Edits to a nanobody designed against the chaperone NapD

The target is NapD from Rhodospirillales, a chaperone for periplasmic nitrate reductase.

Target sequence: MPSDDTTGLAPAGELHIASLLLHVRPDRQPTVRAAIAAMPGTELHIEQSGKMVVTVEGPHEGWIADRMTALHLLDGVFSAVMVFHHVDQGEAFVPSEP

Starting binder, a 121-residue nanobody (VHH): QVQLVESGGGLVQPGGSLRLSCAASGFTVSSYLMTWVRQAPGKGPEWIATINTEGGTSYADSTKGRFTISRDNAKNTLYLQMTSLKPEDTALYYCARTQLDPENLRPSRYRGPGTQVTVSS

Structure prediction before any mutation:
């Protein structure tokens, strides 16, 4: 068994979502937008004046970190900063959309 | 109004198959990242599969090769095709759409009530 793995005792049950604020070179925004659209588990929500807000979701923290790194390494991205990170751990879930 | 309604769950024997549906209204499924999640009794939610706006898919290791996410844009419906079902697949399955509050940049999920899948003899 690779390293510490407790999933044999209980299923790993985490659901991760994060929002990232990217500062990008304005003339690179179209290229960064295309890269985000092609990246599984990511979605662009806001694009304004060299700033982009992206959500990333997936099964564990490493997934989020890998996407954050990939975004930061894109040509024209000055910074990628996590604004919010939430892990769902089995709370009751009721639709809240008005 | 945004709404997601899952269906297609039920009782099935080990080795069986089911296709779950997630009917969406109030938005276009193909314009959002959509996700299937399951939650077994007494356990946390488990991410199963996602499909992005370009149609690219990704799957959890626990169900890879057995489950397939897809969508039908004409019916505005997301699907999860499940095969080779095992007792450990017993769970409430629901679909979710990711959304973001533009004022505080807090992401959230809008999900349906789910459909129960029970795999038992």
């Amino acid at each position: 068994m690779p390293s510490d793995d407790t999933t044999g005792l209980a299923p790993a049950g985490e659901l991760h979502i994060a929002s990232l604020l990217l500062h990008v070179r304005p003339d690179r925004q179209p290229t960064v937008r295309a890269a985000i659209a092609a990246m599984p588990g990511t979605e662009l929500h806001i694009e304004q004046s060299g700033k982009m807000v992206v959500t990333v979701e997936g099964p564990h923290e490493g997934w989020i970190a890998d996407r954050m790194t990939a975004l930061h390494l894109l040509d024209g991205v000055f910074s990628a900063v996590m604004v919010f990170h939430h892990v769902d751990q089995g709370e009751a879930f009721v639709p809240s959309e008005p | 109004q945004v709404q997601l309604v899952e269906s297609g769950g039920g009782l099935v024997q080990p080795g069986g198959s089911l296709r779950l549906s997630c009917a969406a209204s109030g938005f276009t499924v193909s314009s959002y990242l959509m996700t299937w999640v399951r939650q077994a009794p007494g356990k946390g939610p488990e991410w199963i599969a996602t499909i992005n706006t370009e149609g690219g898919t990704s799957y959890a290791d626990s169900t890879k090769g057995r489950f397939t996410i897809s969508r039908d844009n004409a019916k505005n419906t997301l699907y999860l095709q499940m095969t080779s079902l095992k007792p450990e697949d017993t769970a409430l399955y629901y679909c979710a759409r990711t959304q973001l509050d533009p004022e505080n940049l807090r992401p959230s999920r809008y999900r349906g009530p789910g459909t129960q899948v029970t795999v038992s003899s």

The site centres on target strands carrying hydrophobic L15, I17, I46, V53 and F84 beside acidic E43 and E57, and extends to a helix and loop around A37 and P40. Numbering is sequential along each chain and follows no antibody scheme. All structures and binding outcomes here are computer predictions, with nothing measured.

1. The first mutant is S58L+L105W+P107M. In the starting binder, S58 of CDR2 rests on target P40. In CDR3, L105 meets target S19, V53 and V83, while P107 lies against target I17, A18, S19 and F84. Once these edits are introduced, the predicted interaction weakens sharply, and the starting design is kept. No reliable binding arrangement emerges. The larger side chains may not fit, although their effects cannot be separated.

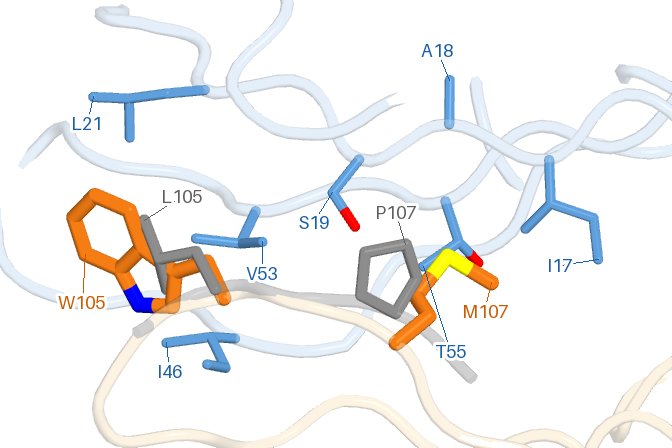
Binder edits P107M and L105W near target I17, S19 and V53, with old side chains gray, new ones orange and target residues blue. These views use one predicted model apiece and draw its polar contacts as dashes; the description keeps to bonds found in a majority of the models.

2. E54Y+R97S replaces a CDR2 glutamate touching target A37 and a CDR3 arginine with no lasting target contact. The mutant shows a loss of predicted affinity and is dropped. Y54 still touches A37, and S97 finds no steady partner. Binder T53 gains hydrogen bonds to target E43, but binder R109 loses its bond to the target H16 backbone. Removing R97 might alter the shape of CDR3, though the tyrosine could equally be responsible.

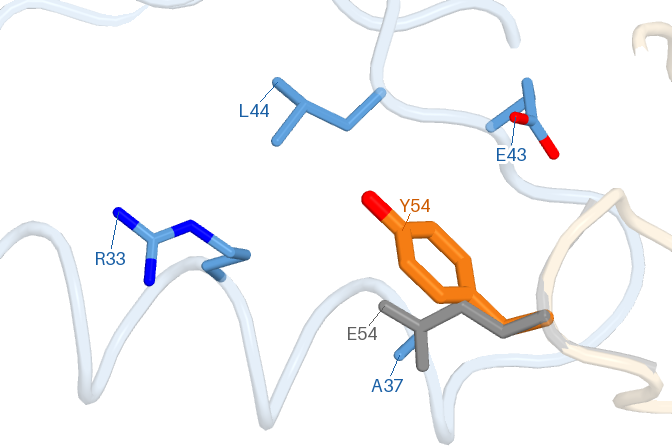
E54Y near target R33, A37 and E43, with the old binder superimposed on the new pose.

3. L100G removes a CDR3 side chain seated among target H45, I46, V53 and T55. Predicted target engagement is greatly reduced relative to the best design so far, so leucine stays. The mutant cannot be placed on the target with confidence. This lone edit shows that L100 matters, probably because it covers a hydrophobic patch, while glycine may also loosen the loop.

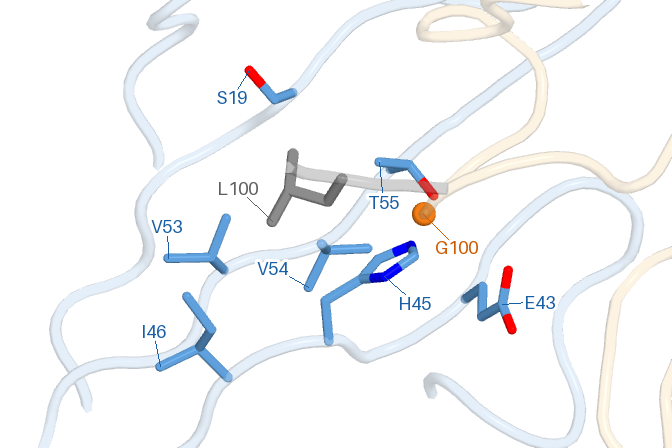
L100G near target H45, I46, V53 and T55, with the mutant superimposed on the earlier design's pose.

4. Q99L+L105V+P107W lies wholly in CDR3. Q99 only grazes target H45, whereas L105 and P107 cover the target strands around I17, S19, V53 and F84. Checked in silico, the mutant looks like a major downgrade and is discarded. Its position on the target is uncertain. Tryptophan plausibly demands too much room at 107, and valine may have too little reach at 105.

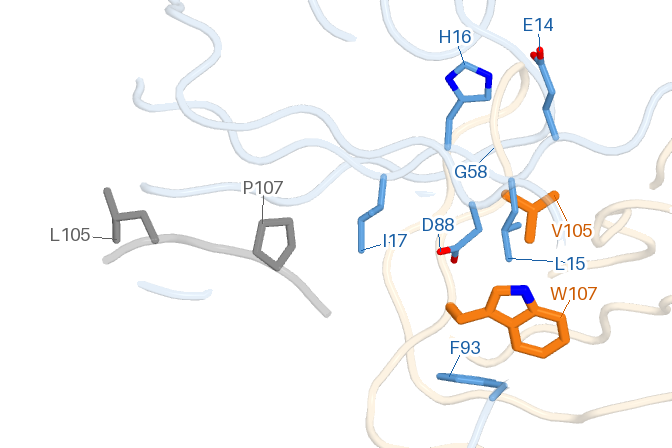
P107W and L105V with target L15, H16 and I17, with the mutant overlaid on the earlier design's pose.

5. L105K+Y110E puts charges in CDR3, where L105 touches target V53 and V83 and Y110 touches target P95 and E97. With these swaps the nanobody ends up a weaker predicted binder, and neither is kept. K105 retains V53 and the backbone hydrogen bond to target S19 but loses V83, and E110 has no stable contact. Lysine probably suits the nonpolar surface poorly, and glutamate may be repelled by target E97.

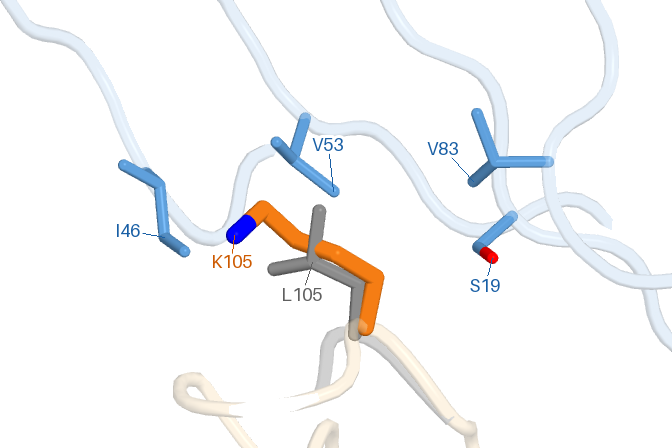
L105K beside target S19, I46, V53 and V83.

6. E54G removes the CDR2 side chain that leans on target A37. This mutant's predicted affinity rises above that of the best design so far, and the edit is carried forward. G54 hardly reaches A37, but binder N52 gains a hydrogen bond to the target M39 backbone. Glycine may let CDR2 settle against the end of the helix, outweighing lost packing of binder T98 on target I17 and binder R111 on target F93.

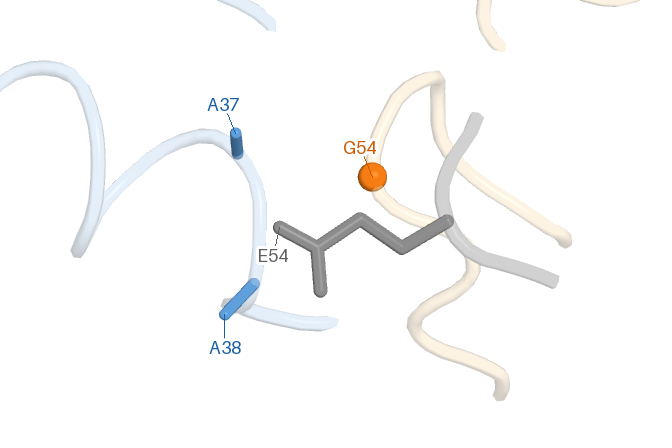
E54G beside target A37 and A38.

7. L33E+R106E alters CDR1 and CDR3. L33 lies across target G41, T42, E43 and E57, and R106 touches target F84. Once the pair is introduced, the modelled interaction weakens, and both edits are dropped. E106 keeps the F84 contact. E33 hydrogen-bonds to the T42 backbone but sits close to acidic E43 and E57, making charge repulsion the likeliest explanation.

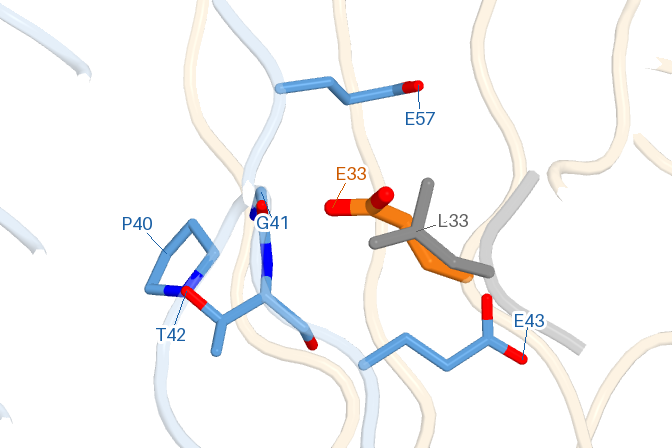
L33E among target G41, T42, E43 and E57.

8. L33N+T98Y+P102H changes the same leucine and two CDR3 residues. T98 touches target T55 and hydrogen-bonds to target E57, while P102 brushes target I46. The result is a large loss of predicted affinity, and the mutant is set aside. N33 bonds to the target T42 backbone, H102 rests on I46, and Y98 meets target I17 and E57 without the hydrogen bond. The binder shifts, and its N52 loses the bond to target M39. The tyrosine's bulk is a plausible cause but is not tested alone.

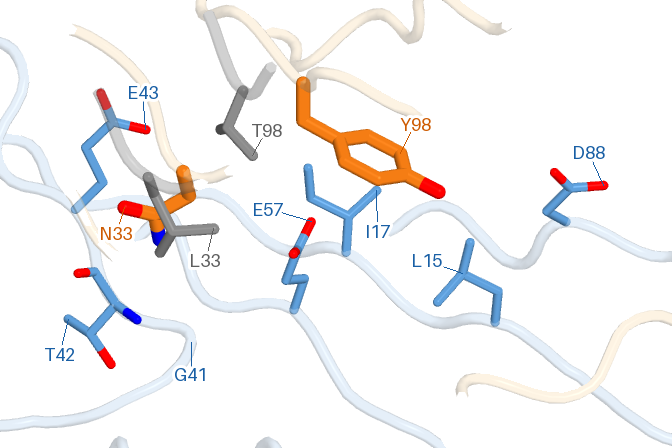
T98Y and L33N near target I17, T42, E43 and E57.

9. Y32K+L100N+L105A replaces a CDR1 tyrosine that skims target E43 and the leucines covering target H45, I46, V53 and V83. Computed engagement is reduced relative to the best design so far, which remains the E54G mutant. K32 forms a salt bridge with E43, and N100 hydrogen-bonds to target S19, T55 and H45. However, N100 gives up I46 and V53, and A105 gives up V83. The new polar contacts apparently do not repay the lost hydrophobic burial.

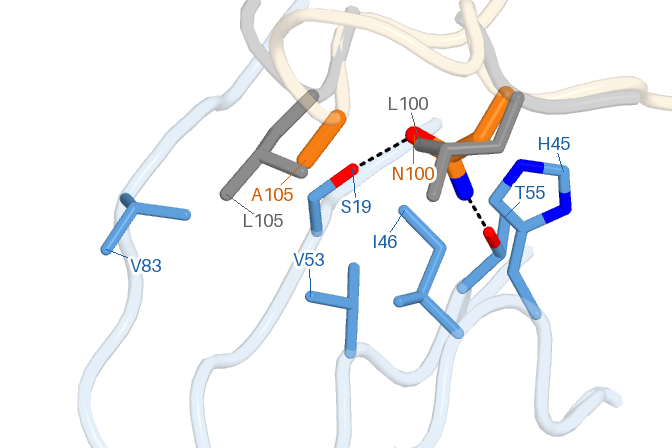
L100N and L105A near target S19, H45, I46, V53 and V83.

10. L33N+R109V edits the leucine beside target E43 and E57, along with a CDR3 arginine. R109 lies on target L15 and I17, bonds to the target H16 backbone and forms a salt bridge with E57. In silico this looks like an upgrade, and both edits are carried forward. N33 hydrogen-bonds to E57 and the target G41 backbone, while V109 touches target L15, I17 and D88. A neutral amide probably suits this acidic patch, and valine preserves the nonpolar contacts despite losing the salt bridge.

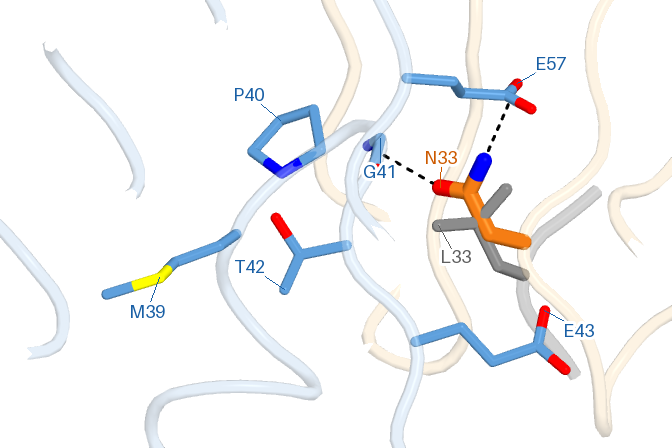
L33N among target G41, T42, E43 and E57.

11. N52D+G54W+T57W lies in CDR2. N52 now hydrogen-bonds to the backbone of target A37, A38 and M39, G54 shares a backbone bond with A37, and T57 grazes target P40. With these swaps the nanobody is predicted to bind far more weakly, so none is kept. No dependable pose is found. Aspartate cannot donate hydrogen bonds to backbone carbonyls as asparagine does, and the tryptophans may crowd the helix.

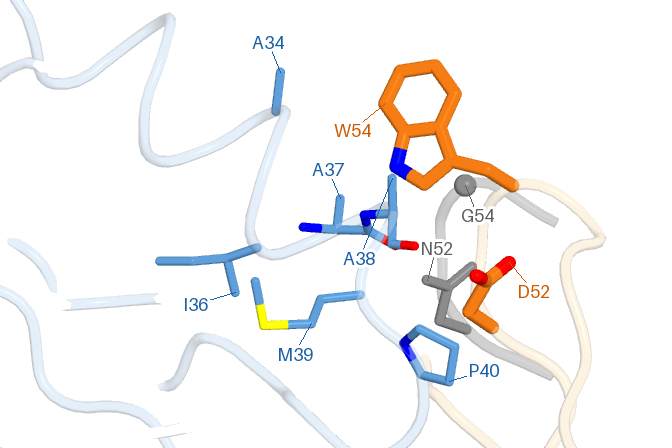
N52D and G54W near target I36, A37, A38 and M39.

12. V109R restores arginine where valine touches target L15, I17 and D88. The mutant's predicted affinity sinks far below that of the best design so far, and valine stays. R109 keeps L15 and I17 and forms a salt bridge with D88, while binder N33 loses its hydrogen bonds to target G41 and E57. In this background, arginine seems to disturb the polar network around N33.

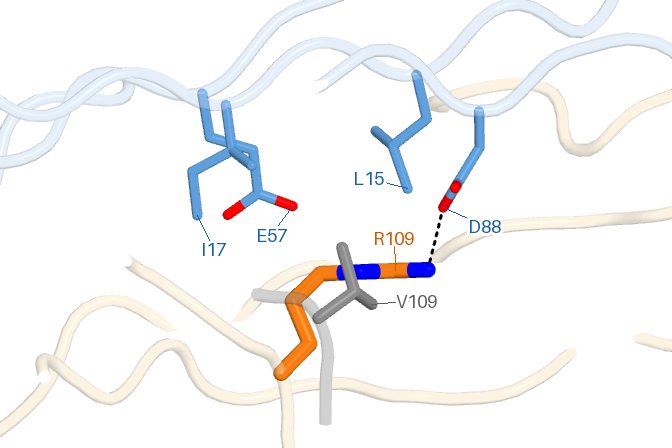
V109R beside target L15, I17, E57 and D88.

13. T53S+G56A+V109R combines the same reversion with edits to CDR2 residues that lightly touch target A37 and P40, respectively. Once all three are introduced, the predicted interaction strengthens, and they are carried forward. S53 hydrogen-bonds to target E43, and A56 fits against target A38 and P40. R109 now pairs with target E57 and bonds to the target H16 backbone, while binder N33 keeps its E57 bond. Since V109R alone is unfavorable, the CDR2 edits appear to make the difference between them, perhaps by seating the binder so that E57 can engage both N33 and R109.

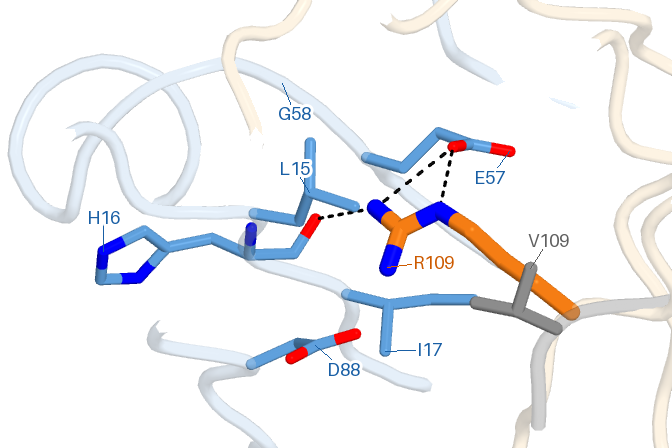
V109R beside target L15, H16, I17 and E57.

14. S58G+T98S+P107L alters residues touching target P40 and W63, target T55 and E57, and the target patch around I17 and F84, respectively. The mutant shows a loss of predicted affinity and is not retained. G58 loses W63 and scarcely reaches P40, while S98 keeps the E57 hydrogen bond but loses T55. L107 reaches T55 but leaves target S19. Thinner packing at 58 and 98, or loss of proline's rigidity, could account for the result.

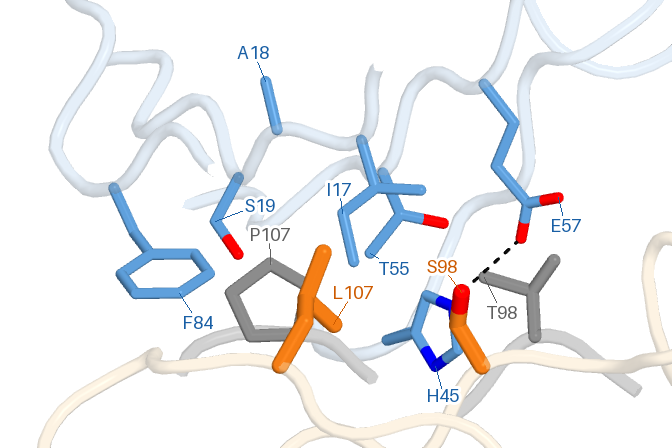
P107L and T98S near target I17, T55, E57 and F84.

15. T35N+P107I replaces a CDR1 threonine hydrogen-bonded to target E57 and the same proline on target I17, A18, S19 and F84. By computation it looks like a severe downgrade, and it is discarded. N35 keeps the bond, and I107 keeps the proline's contacts and adds target T55. Binder L100 loses T55, and binder R109 no longer lies against E57. Crowding is possible, but these modest changes do not explain so large a drop.

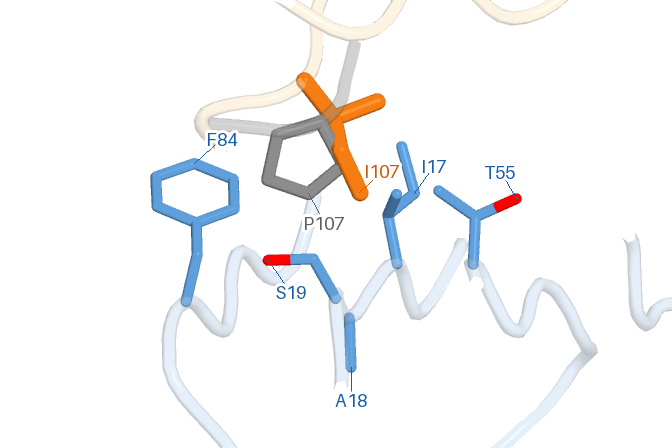
P107I beside target I17, A18, S19, T55 and F84.

16. G55V+S58N changes a CDR2 glycine with no persistent target contact and the serine on target P40 and W63. With these swaps the nanobody is expected to bind much like the best design so far, which is kept. V55 remains without a steady partner, and N58 touches the same residues as serine. Both positions seem to tolerate these substitutions.

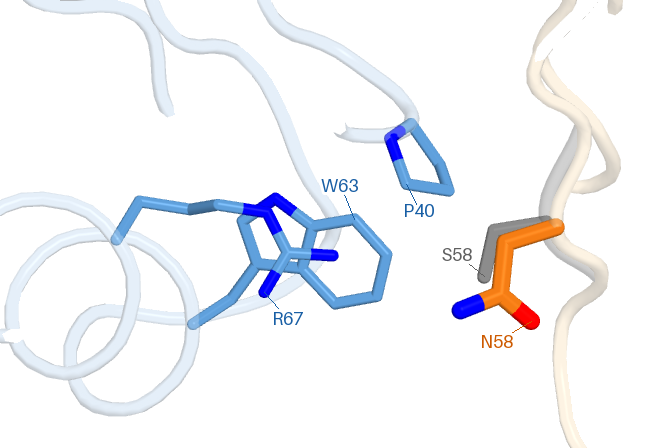
S58N beside target P40, W63 and R67.

The best design overall is mutant 13, which differs from the start by L33N+T53S+E54G+G56A. It is predicted to bind far better than the starting nanobody, and its interface is modelled with confidence.

Final sequence: QVQLVESGGGLVQPGGSLRLSCAASGFTVSSYNMTWVRQAPGKGPEWIATINSGGATSYADSTKGRFTISRDNAKNTLYLQMTSLKPEDTALYYCARTQLDPENLRPSRYRGPGTQVTVSS

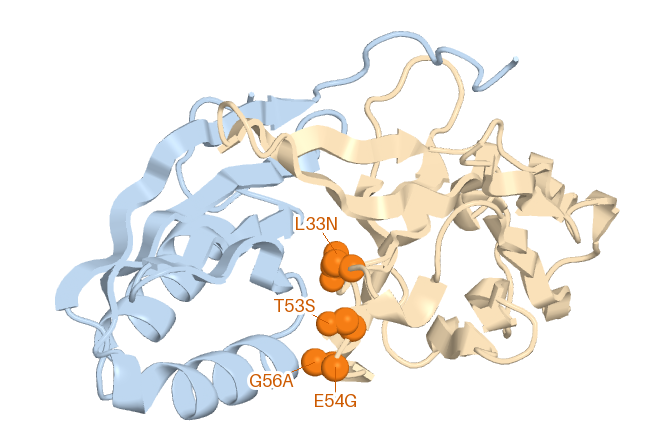
The whole final complex, with the target pale blue, the binder pale orange and side chains that differ from the start as orange spheres.

Against the target's strands, the predictions favor a hydrophobic CDR3: binder L100 on target H45, I46, V53 and T55, binder L105 on target V53 and V83, and compact binder P107 on target I17 and F84. Only L100 is tested alone, but every mutant that alters 105 or 107 also loses predicted affinity. The binder's unedited framework residues V37, P45 and W47 extend the interface over target L15 and W63.

At the target's acidic patch, the predictions favor small hydrogen-bond donors, with binder N33, T35 and T98 facing target E57 and binder S53 facing target E43. Binder position 109 should cover target L15 and I17, and whether arginine suits it depends on the accompanying CDR2 residues. Beside the target helix, the favored binder has an amide at 52 to bond with the target backbone, and small residues at 54 and 56.

The changes to avoid, mostly inferred from combined edits, are acidic residues at binder positions 33 and 52, bulky aromatics at 54, 98, 105 and 107, and trading the CDR3 leucines for small or polar side chains.